# Editing a minibinder against interleukin-4

The surface this binder covered on interleukin-4, a cytokine taken here from the fish group Clupeocephala, was mostly helical. It paired a patch of greasy and aromatic side chains with a cluster of polar and charged ones.

Target sequence: MRTFLLLVLTLVPVSESKLKIDEILLMEIIQSVNGILNGKGEKMDLDQFIPDIYETGHYSKKTLCQAGMALKGKIPSRSHLQRQLNAYAAYTGTGNCSVSTSGECTMKEFLEKTKACCHYLYSAQRT

Starting binder, 68 residues: QEEPSPEEIAQMFAQVQQQLSNAAEMAEEFRSVGLSEEDLEDPMDYVQDRIERIRAEYRRVLELARQQ

Folding the sequences together gives this model.
């Protein structure tokens, strides 16, 4: 009798209250990028050049992991954006984030595409 | 300059409390998913950064409340 009741209680509440960590991280990245682009957040040299990891137009969890790698050494390691991207890559388990690209883009273009990638991934997560 | 009402101040404190609760839940989720100790470093660093930002916001809201 008690064992049956405990089993029922442990099954009911779990699925309705789970936090969507990957969605939260994507939204925080978008907010950090918006703050940088509108000048109200972290300060950054938007005219500097960075590898154009989005040159194929492909958006994925791997692409976002590559974005975190491309930013290393170009922004402070303790910046909110760098830490958010690092956490997303570790949480999603994306392997081999290294990429060799033939071209560069401005930091501004890079950040705009990073935001677009996050929006795409956010929409995909809600399916 | 527009000063926030007492109701707006209360809403700001409620938002800070909600953000703190979310950070605590994130830490629990990261620890529960079976990541190695090495793979937990970046997620836990992010949680610490989030908590530091929440503390800064709390201090800001306290200052606004004191100006009333």
């Amino acid at each position: 009798m008690r064992t049956f009741l405990l089993l029922v209680l442990t099954l009911v509440p779990v699925s309705e209250s789970k936090l969507k960590i990957d969605e939260i991280l994507l939204m925080e990245i978008i907010q950090s990028v918006n703050g940088i682009l509108n000048g109200k957040g972290e300060k950054m040299d938007l005219d500097q050049f960075i590898p154009d990891i989005y040159e194929t137009g492909h958006y994925s969890k791997k692409t976002l992991c590559q974005a975190g790698m491309a930013l290393k050494g170009k922004i402070p390691s303790r910046s909110h954006l760098q830490r958010q991207l690092n956490a997303y890559a570790a949480y999603t388990g994306t392997g081999n984030c290294s990429v060799s690209t033939s071209g560069e883009c401005t930091m501004k273009e890079f950040l705009e595409k990073t935001k677009a990638c996050c929006h795409y991934l956010y929409s995909a997560q809600r399916t | 300059q527009e000063e926030p009402s007492p109701e707006e101040i209360a809403q700001m404190f409620a938002q800070v409390q909600q953000q703190l609760s979310n950070a605590a839940e994130m830490a629990e989720e990261f620890r529960s998913v079976g990541l190695s100790e090495e793979d937990l470093e970046d997620p836990m660093d992010y949680v610490q950064d989030r908590i530091e930002r929440i503390r800064a916001e709390y201090r800001r809201v306290l200052e606004l409340a004191r100006q009333q």

All structures and binding effects here were computed, and none was measured in a laboratory.

At the start, the binder's first helix lay against target Leu19, Ile21, Ile24 and Tyr91. Its second helix covered target Leu25, Ala87 and Ala90 and made polar contacts with Glu28, Arg78, His80 and Arg83. A script chose the edits, and each mutant was compared with the working design, the best so far. Edited positions always belong to the binder.

## Asn22 to Gln, Glu57 to Tyr

With glutamine in place of Asn22 and tyrosine in place of Glu57, the first mutant was predicted to bind better. On the first helix, Asn22 had only grazed target Leu19, while the longer glutamine rested against Ile24 in a shifted pose. Position 57 made no steady contact either way. The extra reach may have helped, though neither edit was tried alone. This became the working design.

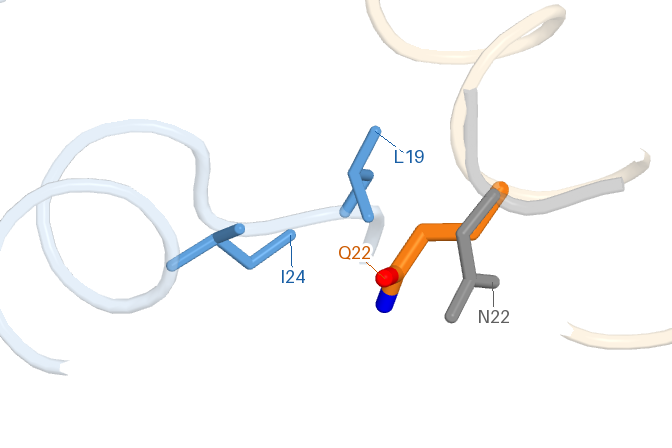
Glutamine in place of Asn22 near target Leu19 and Ile24, with the old side chain gray, the new one orange and target residues blue. Here and below, any dashes link polar atoms that lie close in one sampled model; the discussion ignores those that don't recur across predictions.

## Met26 to Ile, Asp42 to Ile

Isoleucine in place of both Met26 and Asp42 had a negative predicted effect. Ile26 kept methionine's contacts with target Ile21 and Ile24. On the second helix, Ile42 added target Ala90 to the existing Asn86 contact, and binder Glu29 gained a hydrogen bond to Tyr91. These contacts did not explain the loss.

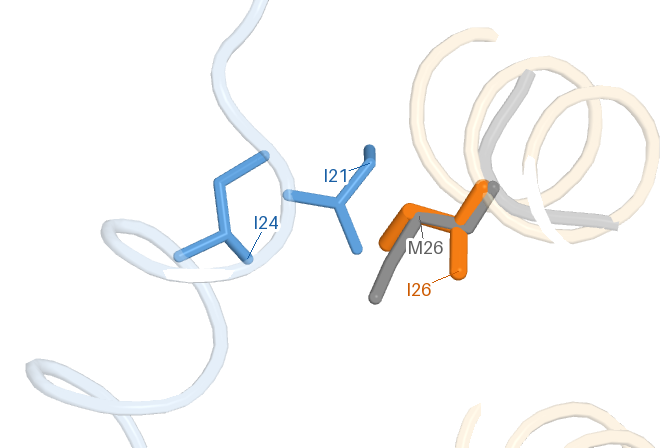
Isoleucine in place of Met26 near target Ile21 and Ile24, with the old binder laid onto the new pose.

## Met26 to Thr, Glu29 to Arg

Predicted affinity decreased sharply with threonine in place of Met26 and arginine in place of Glu29. Both original residues had leaned on target Ile21, and the mutant had no reliable placement. Threonine offers less greasy surface, and arginine reverses the charge, so either could have contributed.

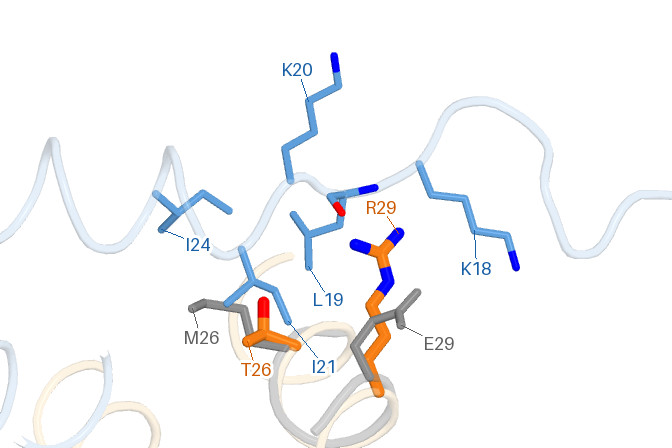
Arginine in place of Glu29 and threonine in place of Met26, overlaid on the earlier pose near target Leu19, Ile21 and Ile24.

## Phe30 to Met, Asp42 to Asn

Methionine in place of Phe30 and asparagine in place of Asp42 gave a large predicted loss. Phe30 had spanned target Ile21 and Tyr91, and Asp42 had touched Asn86. The mutant's pose was uncertain, perhaps because a flexible chain substitutes poorly for a flat ring.

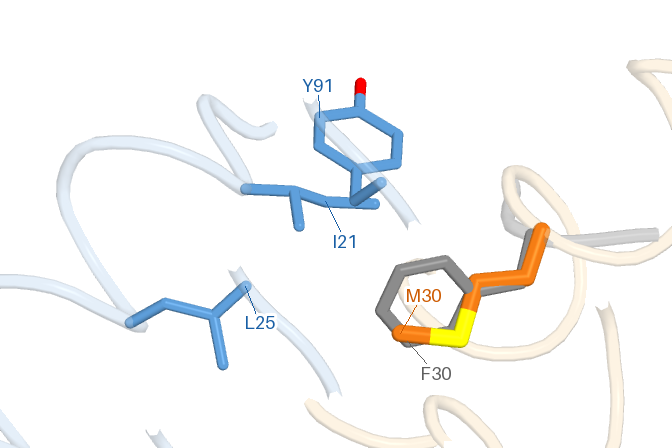
Methionine in place of Phe30, overlaid on the earlier pose near target Ile21, Leu25 and Tyr91.

## Glu29 to Gln, Asp49 to Ser

The mutant with glutamine in place of Glu29 and serine in place of Asp49 scored far below the working design. The pose moved, but Gln29 still touched target Ile21, and Ser49 kept the hydrogen bond to His80. Neutral serine could not keep the salt bridge to target Arg83, a plausible cause of the drop.

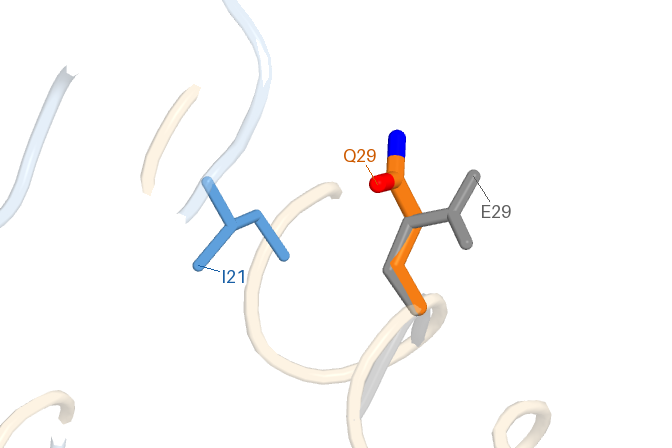
Glutamine in place of Glu29 beside target Ile21, with the old binder laid onto the new pose.

## Leu35 to Val, Asp42 to Gly

Valine in place of Leu35 and glycine in place of Asp42 were predicted to make binding much worse. Leu35, in a loop, had only brushed target Ala90, while Asp42 had met Asn86. No dependable pose emerged. Glycine removes the side chain and may also have loosened the helix.

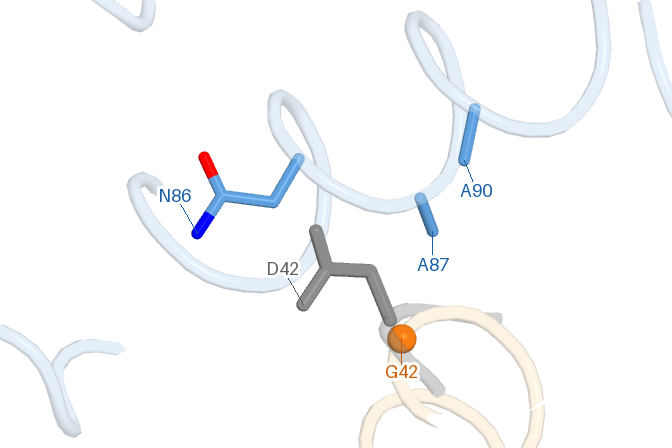
Glycine in place of Asp42, overlaid on the earlier pose near target Asn86, Ala87 and Ala90.

## Glu29 to Trp, Tyr46 to Arg

With tryptophan in place of Glu29 and arginine in place of Tyr46, the predicted effect was strongly negative. Tyr46 had nestled among target Leu25, Glu28, Gln84 and Ala87 and hydrogen-bonded to Glu28. The mutant could not be placed with confidence. Arginine probably suited that partly greasy site poorly, though tryptophan may also have crowded target Ile21.

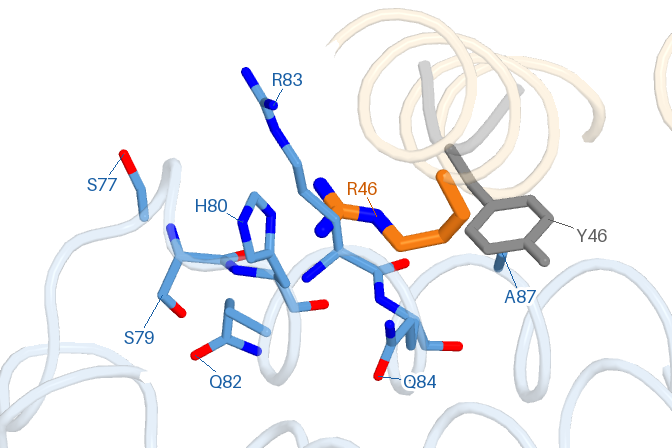
Arginine in place of Tyr46, overlaid on the earlier pose near target His80, Arg83, Gln84 and Ala87.

## Gln15 to Asp, Met26 to Ile

Aspartate in place of Gln15 and isoleucine in place of Met26 left predicted affinity about unchanged. Position 15 had no steady target contact before or after. In a shifted pose, Ile26 held target Ile21 and traded Ile24 for Leu19. This tolerance hinted that Ile42 lay behind the earlier loss involving Ile26. The working design stayed as it was.

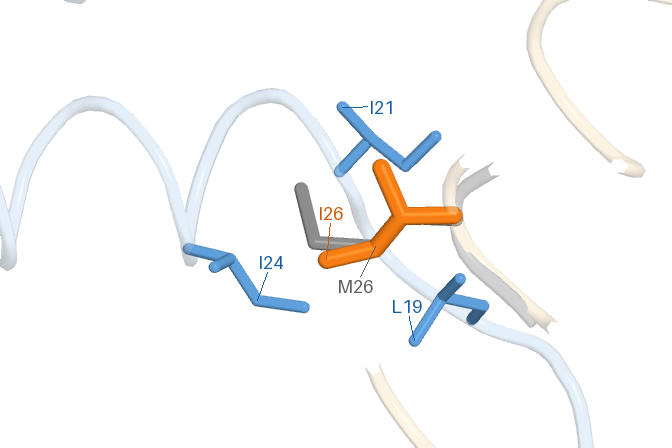
Isoleucine in place of Met26 near target Leu19, Ile21 and Ile24.

## Glu29 to Asp, Leu35 to Phe

A large predicted loss followed from aspartate in place of Glu29 and phenylalanine in place of Leu35. The pose became unreliable. Aspartate keeps the charge but may be too short to lean on target Ile21, and the ring may have burdened the loop near Ala90.

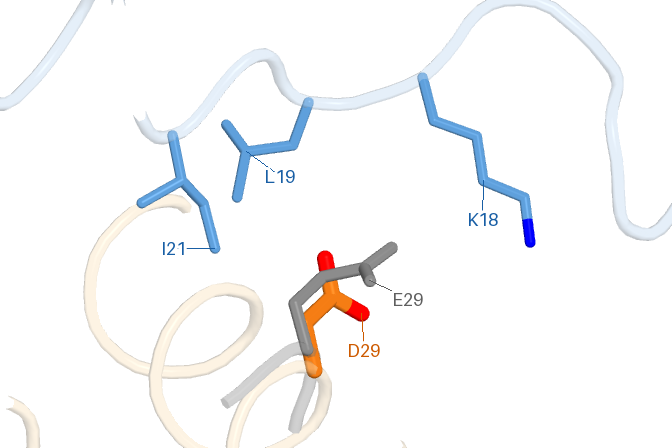
Aspartate in place of Glu29, overlaid on the earlier pose near target Lys18, Leu19 and Ile21.

## Glu25 to Phe, Arg53 to Asn

Phenylalanine in place of Glu25 and asparagine in place of Arg53 scored far below the working design. Glu25 had skimmed target Leu19, whereas Arg53 had formed a salt bridge with Glu28 and lain against His80. Asparagine may have been too short for that site, but without a trustworthy pose the cause stayed open.

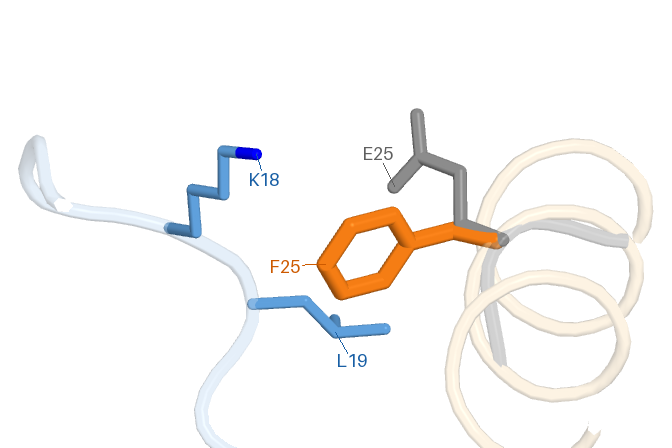
Phenylalanine in place of Glu25, overlaid on the earlier pose near target Lys18 and Leu19.

## Asp39 to Asn, Asp49 to Ala

With asparagine in place of Asp39 and alanine in place of Asp49, the mutant was predicted to bind worse. Position 39, on the second helix, still only grazed target Ala90. Ala49 touched target Arg83 but lost the salt bridge to it and the hydrogen bond to His80. Binder Arg53 also lost its bridge to Glu28. As with serine, removing the charge at 49 looked costly.

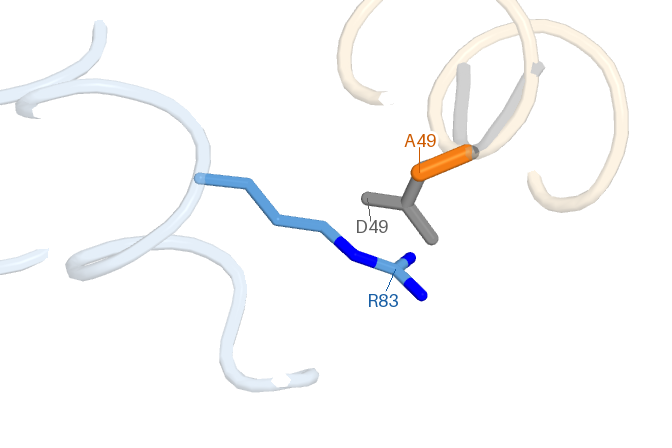
Alanine in place of Asp49 beside target Arg83, with the old binder laid onto the new pose.

## Leu35 to Phe, Arg53 to Glu

Predicted affinity decreased steeply with phenylalanine in place of Leu35 and glutamate in place of Arg53. No convincing pose was found. Glutamate could repel target Glu28, arginine's former partner, although Phe35 had now appeared in two large losses.

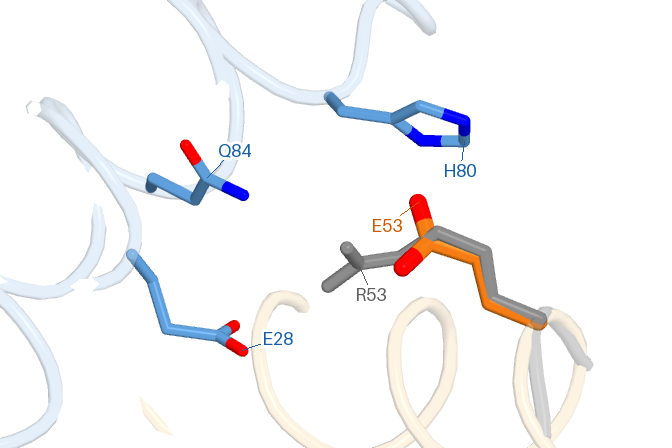
Glutamate in place of Arg53, overlaid on the earlier pose near target Glu28, His80 and Gln84.

## Met26 to Asn, Asp45 to Val

Asparagine in place of Met26 and valine in place of Asp45 had a strongly negative predicted effect. The binder's placement was again uncertain. The edits put a polar group where methionine had covered target Ile21 and Ile24, and removed an acid that had paired with Arg83. Either could have hurt.

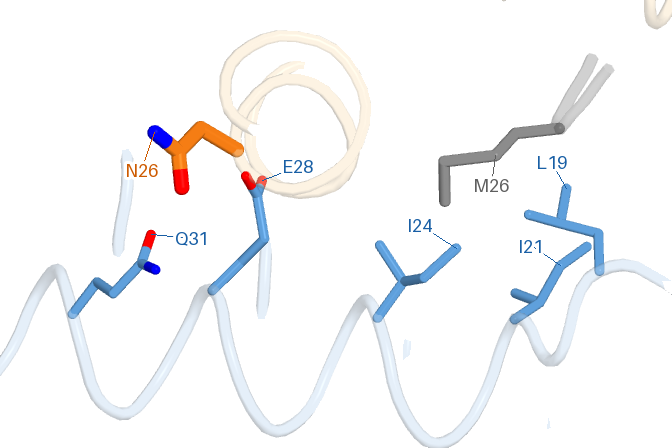
Asparagine in place of Met26, overlaid on the earlier pose near target Leu19, Ile21 and Ile24.

## Asp39 to Asn, Pro43 to Val

Asparagine in place of Asp39 and valine in place of Pro43 brought a predicted gain. Proline had touched only target Ala90, while valine reached Ala87, Ala90 and Tyr91. As the pose shifted, Asn39 settled against Ala90, and binder Glu29 hydrogen-bonded to Tyr91. Valine's compact, greasy side chain seemed to suit this patch, though the edits shared the credit. This mutant became the working design.

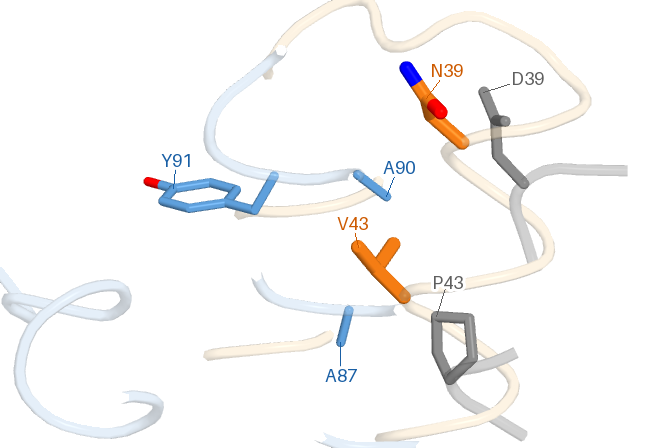
Valine in place of Pro43 and asparagine in place of Asp39 near target Ala87, Ala90 and Tyr91.

## Met26 to Val, Val43 to Trp

The mutant with valine in place of Met26 and tryptophan in place of Val43 was predicted to bind much worse. Val26 kept only a faint contact with target Ile21. Trp43 left target Ala90 and spread across Ile21, Leu25, Ala87 and Tyr91. Binder Ser32 and Val33 gained contacts, but Phe30 lost both Ile21 and Tyr91, and Asp45 lost its backbone hydrogen bond to Arg83. The large ring apparently displaced Phe30.

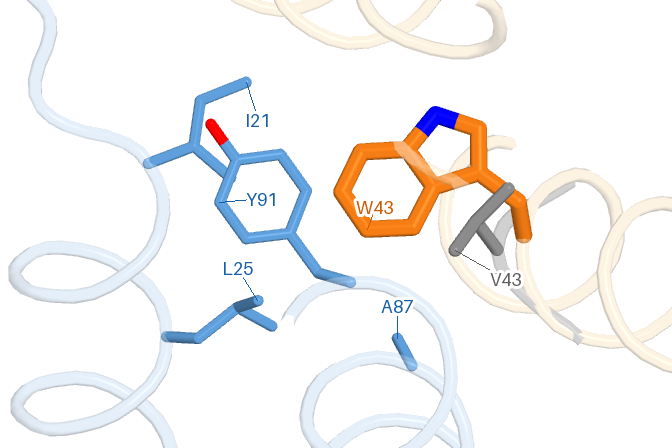
Tryptophan in place of Val43 near target Ile21, Leu25, Ala87 and Tyr91, with the old binder laid onto the new pose.

## Ser5 to Thr, Arg53 to Gln

Threonine in place of Ser5 and glutamine in place of Arg53 scored about level with the working design, which was kept. Position 5, in a loop, had no steady contact. Gln53 gave up the bridge to target Glu28 but hydrogen-bonded to His80 and Thr10 and touched Leu11. Elsewhere, binder Glu8 paired with target Arg2, Glu29 leaned on Tyr91, and Tyr46 stopped packing against Glu28. The Arg53 bridge thus seemed replaceable when other contacts formed.

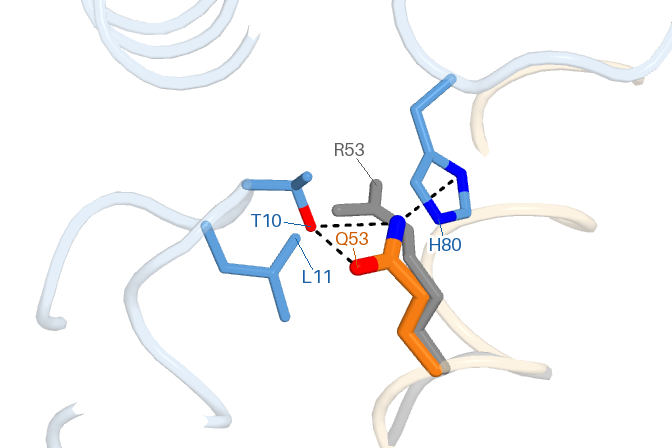
Glutamine in place of Arg53 near target Thr10, Leu11 and His80, with the old binder laid onto the new pose.

## What this target wants

The best design carried Gln22, Asn39, Val43 and Tyr57. It was predicted to bind far better than the start, with a confidently modelled interface.

Final binder: QEEPSPEEIAQMFAQVQQQLSQAAEMAEEFRSVGLSEENLEDVMDYVQDRIERIRAYYRRVLELARQQ

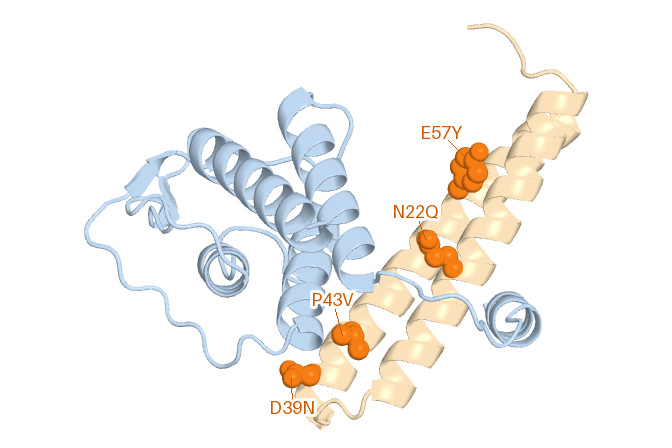
The final complex, with the target pale blue, the binder pale orange and side chains that differ from the start as orange spheres.

Since edits always came in pairs, lessons about single positions are inferences. On the greasy patch, the predictions favored methionine or isoleucine at binder position 26 against target Ile21, and Phe30 across Ile21 and Tyr91. Glu29 touched the former and hydrogen-bonded to the latter. Position 43 suited a compact hydrophobe over target Ala87, Ala90 and Tyr91, with Asn39 and Asp42 alongside.

On the polar side, they favored acids at binder positions 45 and 49 facing target Arg83, joined in the final model by Glu52. Binder Tyr46 combined broad packing with a hydrogen bond to target Glu28, which also paired with Arg50 and Arg53. Position 53 accepted arginine or glutamine, both long enough to reach target His80.

The predictions argued against small polar residues at 26, tryptophan at 43, removing the acids that face target Arg83, and placing an acid opposite Glu28. Every mutant that replaced binder Glu29, Phe30, Leu35, Asp42 or Tyr46 also scored lower, so those residues are the safer ones to keep.